Target, a radical SAM protein from Enterocloster clostridioformis (possibly one domain of it): MDTPKLLSIFDIVHSNMPWMEGISMYARFDDILRKDLQQLKVLMRRGLTHLYIGLESGCNEVLRLMNKGITAQEAEQACLRLRQAGIPFSLNVISGLGGKECSGQHVQDTIAFLNKVQPARVWFMGLRVWPNTSLASMCREGTFTPLSPLERLQEAHDLLSGLELEHCAFADTTVLDKYTFLGQLPDNKYSLLSRMQKLLSQPKDPPVI

Starting binder, a 79-residue minibinder: SPPAIQKGIGVLIISDKHVMLFLDVDPDKDLDLEDYVSDDTVYFIVDKNSPGKTKTIKLGDKSVTLTTDENLHVHIKRH

Co-folded model of the target and the binder:
């Protein structure tokens, strides 16, 4: 959506709900890259306080396999432009997105990406394989092997252990409906890792005592 | 001119002090709305089935009414 249209939406929000302290948006990296620094600064001054962006992975092989239409280098450029404009952003990472085949590279490259761009928030989410998708076809053909829920938690633990983020809100819902991990980085990094490791070390059916 | 939803869906997620906008998102690629809502939020969805739908949102002692027109434009009225 072009900048004049976004600003008209912001004006409607502010005119009708003037007590609002900020506007946040879901955004795609290609939309961010279509805006120069001055356009982003205008949006920030007119009330844009946060962007939520699906990174998914910092690994180019994983991004290509999932048809994300962007490289890690382009995603990095977009994030650094947002930092220069003073716009806080959140990045979603999908634990398990590389499958068993690309898990190591997914972890390594995503750590490097996040440490470079320094998001204000990071959210680790678990992969969902929906019926009738390309990913579901890859699973049936044996070209993609999904991680189990505990394997996704192990991957999320390894991702978090490599992060060197300052002033970053952290959320992990990799094993949705069973475990949620919330905290601030770097302050809560050790306690979050300790909680994950305890779950990863438990027997499947732990003893009562 | 007021913004319109052209291809996908529009969502406003409204909390006490913040509005989150999803504009022209692809529901097959971009949107799992459950990831962005909580007990402290009210949301308003605009899609092809929305024309004529109205929702009044109360936020403390303030209220607004959102209405979707035939062109999928959202009109906001403060009370």
């Amino acid at each position: 959506m072009d900048t004049p249209k976004l600003l008209s939406i912001f004006d409607i929000v502010h005119s009708n709900m003037p007590w609002m302290e900020g506007i946040s948006m879901y955004a795609r990296f290609d939309d961010i890259l279509r805006k120069d620094l001055q356009q982003l600064k205008v949006l920030m001054r007119r009330g844009l306080t946060h962007l939520y962006i699906g990174l998914e992975s910092g690994c180019n092989e994983v991004l290509r396999l999932m048809n994300k239409g962007i490289t890690a280098q382009e995603a990095e450029q977009a994030c650094l432009r947002l930092r220069q404009a003073g716009i806080p952003f959140s990045l979603n990472v999908i634990s398990g997105l590389g499958g068993k085949e690309c898990s190591g590279q997914h972890v390594q490259d995503t750590i490097a990406f996040l440490n470079k761009v320094q998001p204000a928030r990071v959210w680790f989410m678990g992969l969902r394989v929906w019926p009738n998708t390309s990913l579901a076809s890859m699973c049936r053909e044996g070209t993609f092997t999904p991680l189990s829920p505990l394997e996704r938690l192990q991957e999320a633990h390894d991702l978090l252990s490599g992060l060197e983020l300052e002033h970053c809100a952290f959320a992990d819902t990799t094993v949705l409906d069973k475990y949620t991990f919330l905290g601030q980085l770097p302050d809560n990094k050790y306690s979050l890792l300790s909680r994950m490791q305890k779950l990863l070390s438990q027997p499947k059916d732990p003893p009562v005592i | 001119s007021p913004p319109a939803i052209q291809k996908g869906i529009g969502v406003l997620i409204i909390s006490d002090k913040h509005v989150m906008l999803f504009l022209d998102v692809d529901p097959d690629k971009d949107l799992d709305l459950e990831d962005y809502v909580s007990d402290d939020t009210v949301y308003f969805i605009v899609d092809k089935n929305s024309p004529g739908k109205t929702k009044t949102i109360k936020l403390g002692d303030k209220s607004v009414t959102l209405t979707t027109d035939e062109n999928l434009h959202v009109h906001i009225k403060r009370h």

The site centred on an exposed target strand, Gly22 to Tyr26, which paired backbone to backbone with the binder's second strand. Beside it lay a helix bearing Ile9, Ile12 and Val13, a loop bearing Trp19 and Glu21, and a patch formed by Tyr52, Trp123 and Met125. All structures and binding changes here were model predictions, not observations. Each mutant was made from the running best binder and compared with it.

The first mutant combined p.Leu21Glu, p.Asp32His and p.Arg78Gln. Leu21 had packed against target Phe10, Ile23 and Met25, Asp32 had grazed target Arg128, and Arg78 had rested on target Asn16, Pro18 and Trp19. Predicted affinity was far lower, and no reliable complex emerged. A carboxylate among hydrophobic side chains was a plausible cause, though not an isolated one.

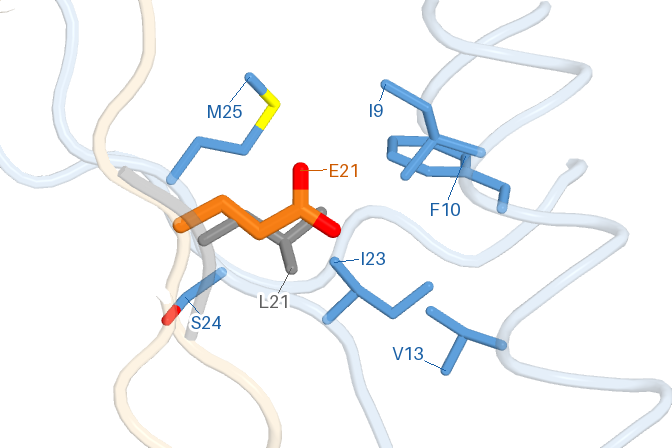
p.Leu21Glu near target Phe10, Ile23 and Met25, with the old side chain gray, the new one orange and target residues blue. Dashes in these pictures mark polar contacts in a single prediction; the text counts only contacts that most of the models share.

Next came p.Asp24Ile, p.Leu59Phe and p.Lys62Arg. Asp24 had brushed target Met1, Leu59 had brushed target Trp19 and Met20, and Lys62 had lain against that tryptophan. The predicted loss was large. With no dependable pose, contacts could not explain it.

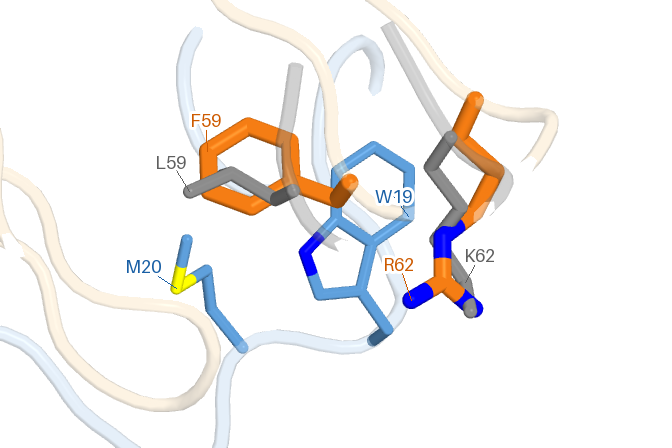
p.Leu59Phe and p.Lys62Arg beside target Trp19 and Met20.

The mutations p.Lys17Arg and p.Val19Ile altered a salt-bridge partner of target Glu21 and a strand residue touching target Val13 and Met20. This mutant was predicted to bind more tightly and became the running best. Arg17 kept the salt bridge and added a backbone hydrogen bond to target Gly22, Ile19 exchanged target Met20 for Ile23, and binder Asp16 gained a hydrogen bond involving the backbone at target Trp19. Extended strand pairing or fuller hydrophobic packing may have helped.

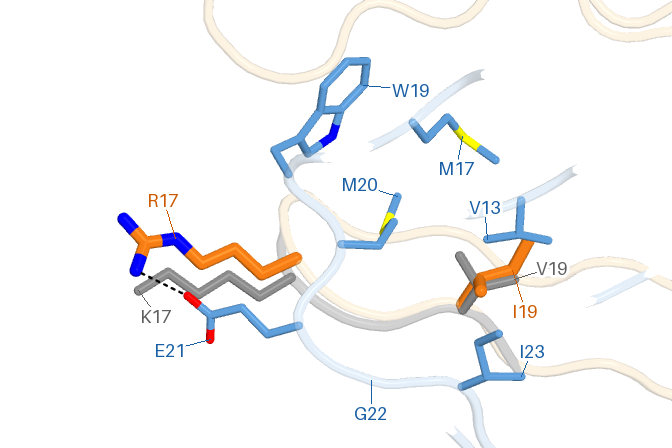
p.Val19Ile and p.Lys17Arg with target Val13, Glu21, Gly22 and Ile23.

In p.His18Phe with p.Asp35Glu, the histidine had packed on target Glu21 and Gly22, and the aspartate on target Trp123. The pair was expected to reduce affinity sharply. Yet Phe18 kept the same neighbours and Glu35 also reached target Met125, so the contacts offered no clear reason.

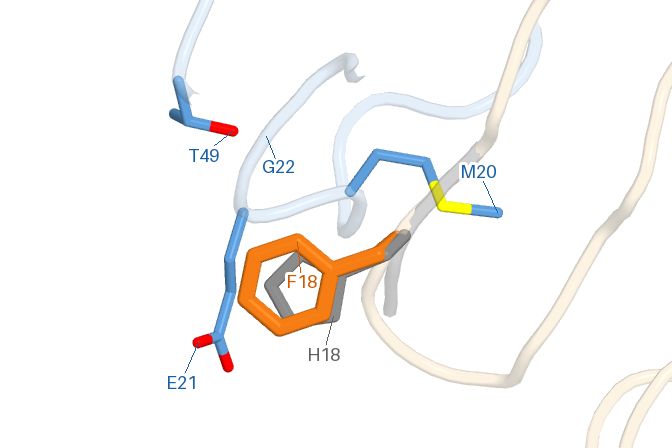
p.His18Phe near target Met20, Glu21, Gly22 and Thr49.

The mutation p.Asp35Glu, at the Trp123 contact, was then paired with p.Lys7Thr, where lysine had made no stable contact. Predicted affinity was higher, and both were carried forward. Glu35 again spanned target Trp123 and Met125, while Thr7 stayed off the interface. The longer side chain may have fitted this patch better, and the preceding loss now pointed toward Phe18.

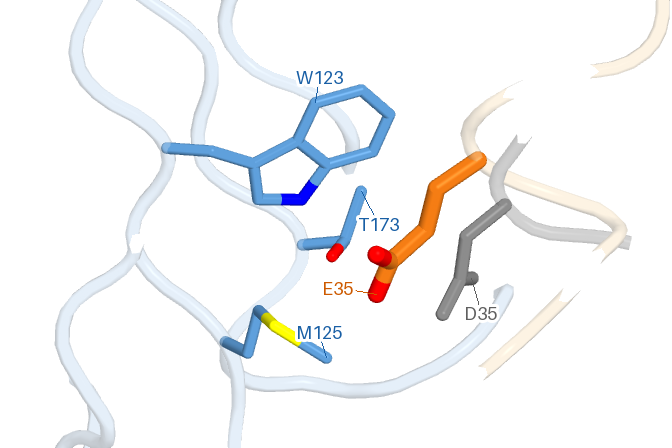
p.Asp35Glu beside target Trp123, Met125 and Thr173.

Another mutant carried p.Arg17Asn, p.Leu59Asp and p.Lys62Arg. Arg17 had bridged to target Glu21, and the other two had packed on target Trp19. Predicted affinity was essentially unchanged, and the running best stayed. Asn17 kept the backbone bonds and replaced the salt bridge with a hydrogen bond, Asp59 lost contact, and Arg62 remained on the tryptophan. A neutral polar partner apparently could serve Glu21.

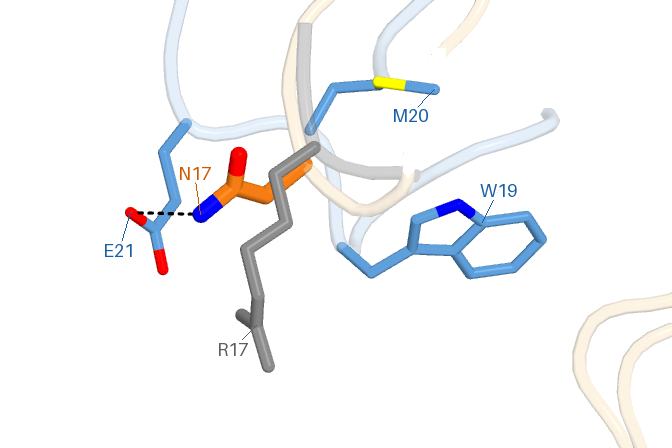
p.Arg17Asn with target Trp19, Met20 and Glu21.

The pair p.Ile5Phe and p.Glu34Asp changed a residue packed on target Ile9 and Ile12 and an acid close to target Asp177. The mutant was inferior by the score. Phe5 touched the same isoleucines, and Asp34 withdrew from the like charge, which should have been welcome. Perhaps the ring fitted the helix less well.

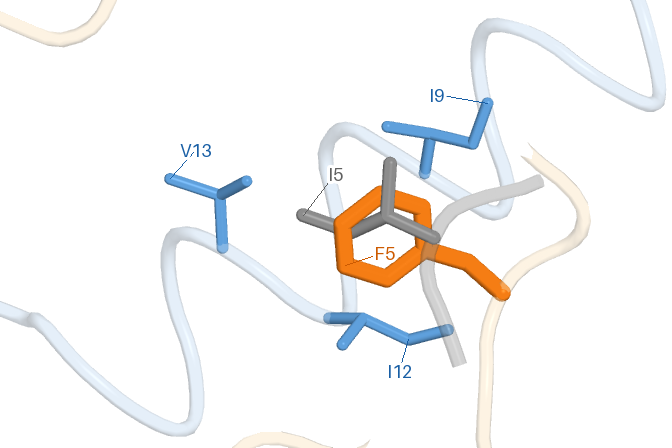
p.Ile5Phe against target Ile9, Ile12 and Val13.

Then p.His18Phe was joined by p.Met20Lys and p.Glu35Tyr. In the running best, His18 had hydrogen-bonded to target Gly22 and Ser24, Met20 had packed on target Tyr52, and Glu35 on target Trp123 and Met125. Predicted binding was much weaker, with no trustworthy pose. Phenylalanine could not make histidine's side-chain hydrogen bonds, and lysine put a charge at a nonpolar contact; either may have mattered.

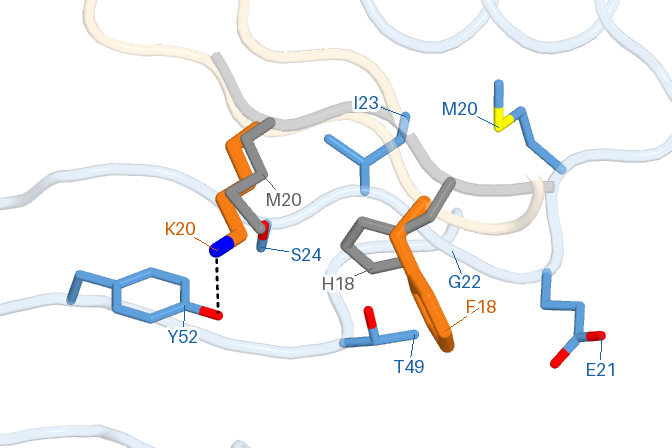
p.His18Phe and p.Met20Lys near target Gly22, Ser24 and Tyr52.

Both p.Asp16Leu and p.Lys62Leu concerned target Trp19, which Asp16 had hydrogen-bonded and Lys62 had packed against. The result was a large predicted loss and an unresolved binding mode. These probably exposed positions may have suited polar side chains better.

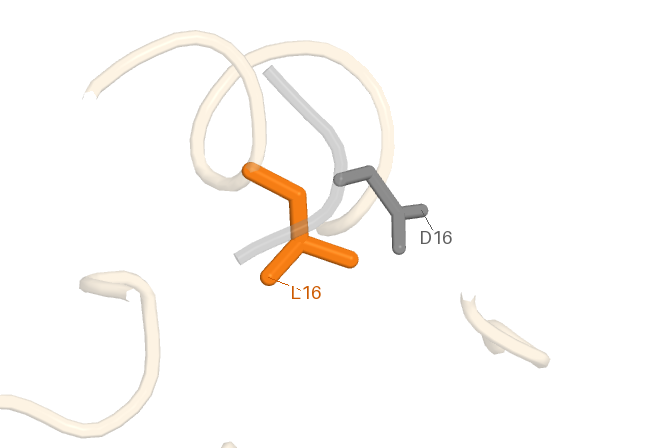
p.Asp16Leu, with no target residue close enough to be drawn.

With p.Leu23Glu and p.Asp32Ser, the old residues had supplied packing on target Met1 and Met25 and a salt bridge to target Arg128, respectively. Predicted affinity was much lower, and the binder could not be placed reliably. Charging a hydrophobic contact and removing an ion pair were both possible causes.

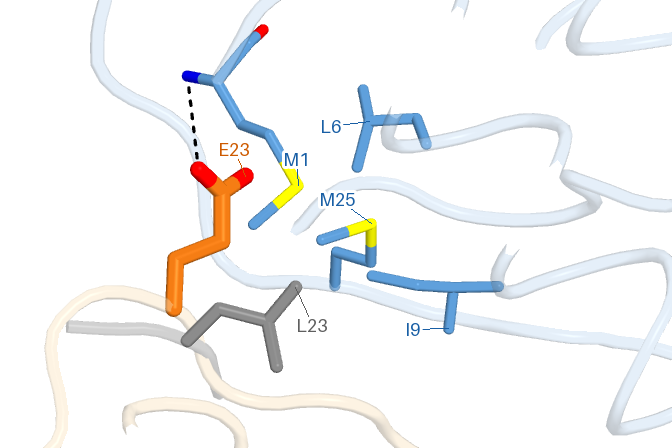
p.Leu23Glu among target Met1, Leu6, Ile9 and Met25.

The mutations p.Leu21Trp and p.Val25Tyr enlarged residues that had touched target Ile23 and Met25, and target Tyr26, respectively. The mutant was predicted to bind more weakly. Trp21 additionally reached target Ile9 and Val13, but Tyr25 made no lasting contact and binder Ile5 lost target Ile9. The added bulk may have displaced useful packing.

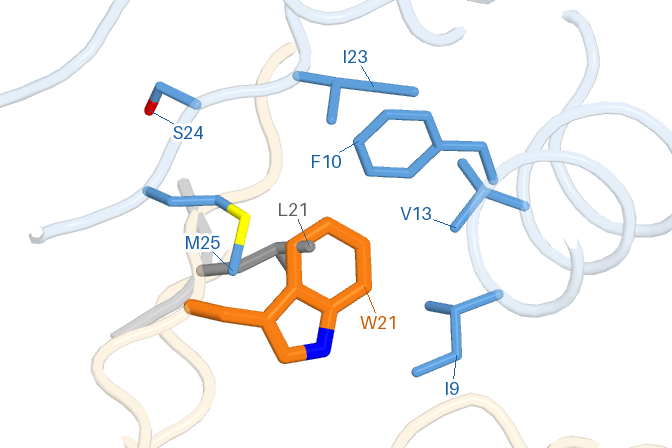
p.Leu21Trp with target Ile9, Val13, Ile23 and Met25.

The next set was p.Gln6Lys, p.Gly8Lys and p.Thr56Asn. Only Gln6 had engaged the target steadily, hydrogen-bonding and packing with its Lys5. The set was expected to enhance affinity and became the running best. Lys6 only skimmed target Met1 and Lys5, and the other two remained clear. Elsewhere, binder Phe22 gained target Met25 and Tyr52, while binder Leu21 lost its backbone bond to target Tyr26. Any benefit seemed indirect, perhaps a reseating of the strand.

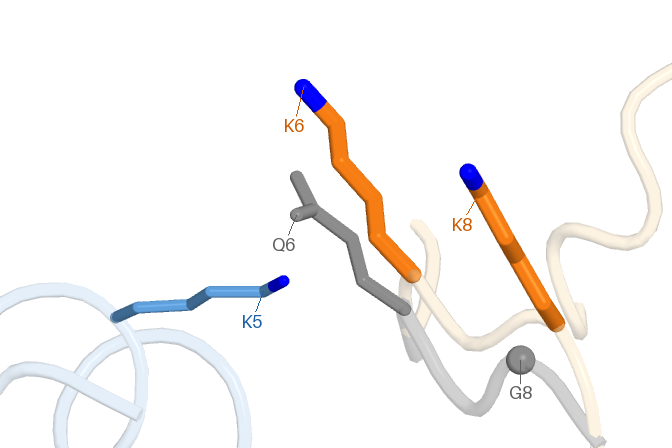
p.Gln6Lys and p.Gly8Lys near target Lys5.

Phenylalanines entered through p.Lys6Phe and p.Asp16Phe, replacing a light contact with target Met1 and Lys5 and the hydrogen-bond partner of target Trp19. The mutant was far inferior by the score. Phe6 packed on target Lys5, and Phe16 kept the backbone bond and packed on Trp19, but binder Phe22 lost target Met25 and Tyr52. Peripheral packing may have come at the centre's expense.

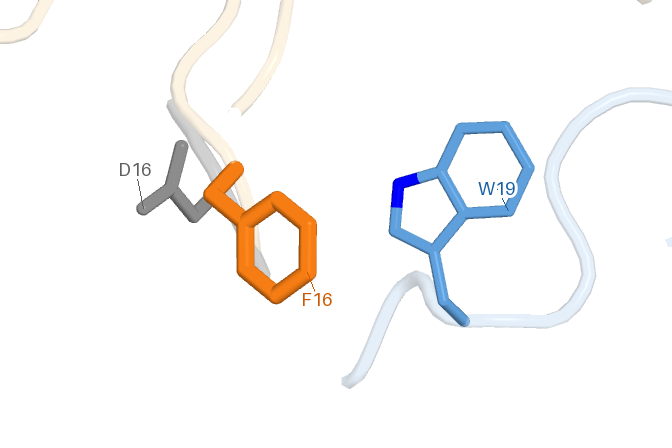
p.Asp16Phe beside target Trp19.

A further mutant held p.Arg17Lys, p.Met20Lys and p.Lys77Tyr. Arg17 had bound target Glu21 and Gly22, Met20 had met target Tyr52, and Lys77 had grazed target Asn16. Predicted affinity fell steeply, leaving no credible pose. Lys17 had been compatible with the starting complex, so Lys20, present in an earlier large loss, was a likelier suspect, though Tyr77 was not excluded.

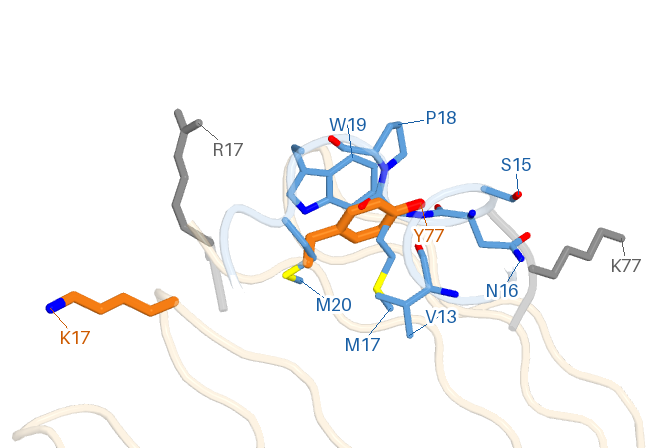
p.Arg17Lys and p.Lys77Tyr, laid onto the earlier design's pose, near target Asn16, Pro18 and Trp19.

The pair p.Arg17Ser and p.His18Phe replaced the salt bridge to target Glu21 and a histidine packed on the same residue. A large predicted loss followed. Ser17 lost the salt bridge and the backbone bond to target Gly22, Phe18 scarcely met the target, and binder Phe22 lost target Met25 and Tyr52. Phe18 had now accompanied three large losses, suggesting a poor fit, although it was never tested alone.

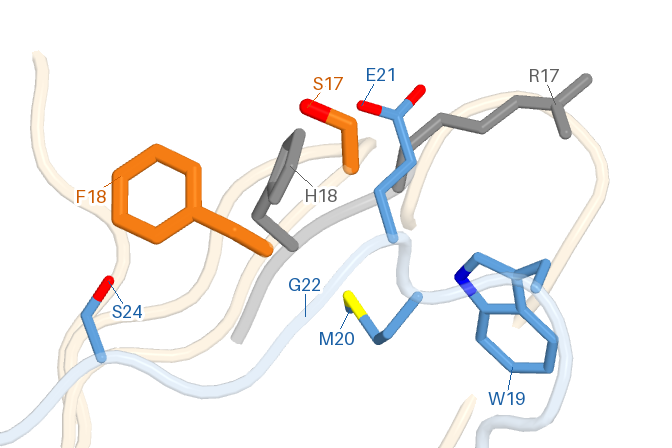
p.Arg17Ser and p.His18Phe with target Glu21, Gly22 and Ser24.

The mutations p.Ala4Pro, p.Val25Arg and p.Leu59Tyr came together. Val25 had packed on target Tyr26, while Ala4 had brushed target Ile12, and Leu59 target Trp19 and Met20. Predicted affinity was lower. Pro4 changed little, Tyr59 lost contact, and Arg25 formed a salt bridge with target Asp31 but lay against target Arg28. Repulsion may have offset the bridge, and binder Phe22 again lost target Met25 and Tyr52.

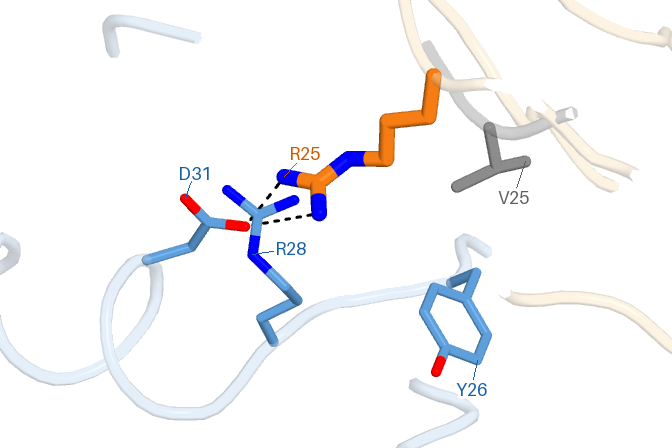
p.Val25Arg with target Tyr26, Arg28 and Asp31.

The overall best carried p.Gln6Lys, p.Lys7Thr, p.Gly8Lys, p.Lys17Arg, p.Val19Ile, p.Asp35Glu and p.Thr56Asn. Its predicted affinity was far higher than the starting binder's, and its interface was modelled with confidence.

Final binder: SPPAIKTKIGVLIISDRHIMLFLDVDPDKDLDLEEYVSDDTVYFIVDKNSPGKTKNIKLGDKSVTLTTDENLHVHIKRH

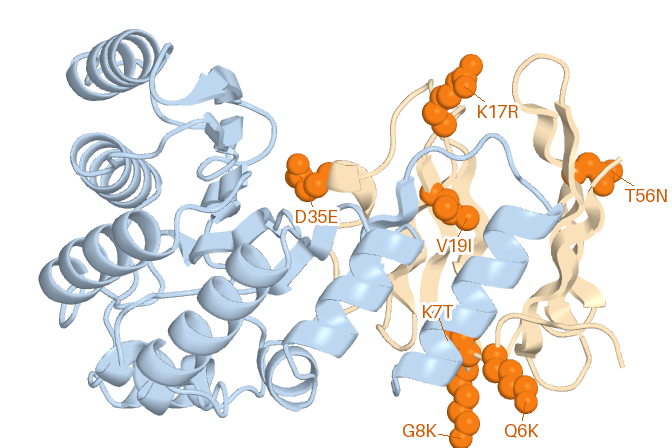
The final complex, with the target pale blue, the binder pale orange and side chains differing from the start as orange spheres.

The predictions favored a binder strand paired with target Gly22 to Ser24 and lined with hydrophobic side chains: Ile19 and Leu21 toward target Ile23, Met20 and Phe22 toward target Tyr52, and Leu23 toward target Met1. At the strand's entrance they favored polar residues, namely Asp16, His18 and a partner for target Glu21 such as Arg17. Around this core, binder Ile5 covered the target helix, Val25 met target Tyr26, Glu35 and Tyr36 met target Trp123, and Lys62, Val64 and Arg78 surrounded target Trp19.

The changes to avoid, inferred from combined mutations, were charges at binder positions 20, 21 and 23, phenylalanine at 18, hydrophobic residues at 16, and extra bulk at 5, 21 and 25. New contacts alone did not ensure a predicted gain, particularly when the central strand's packing was lost.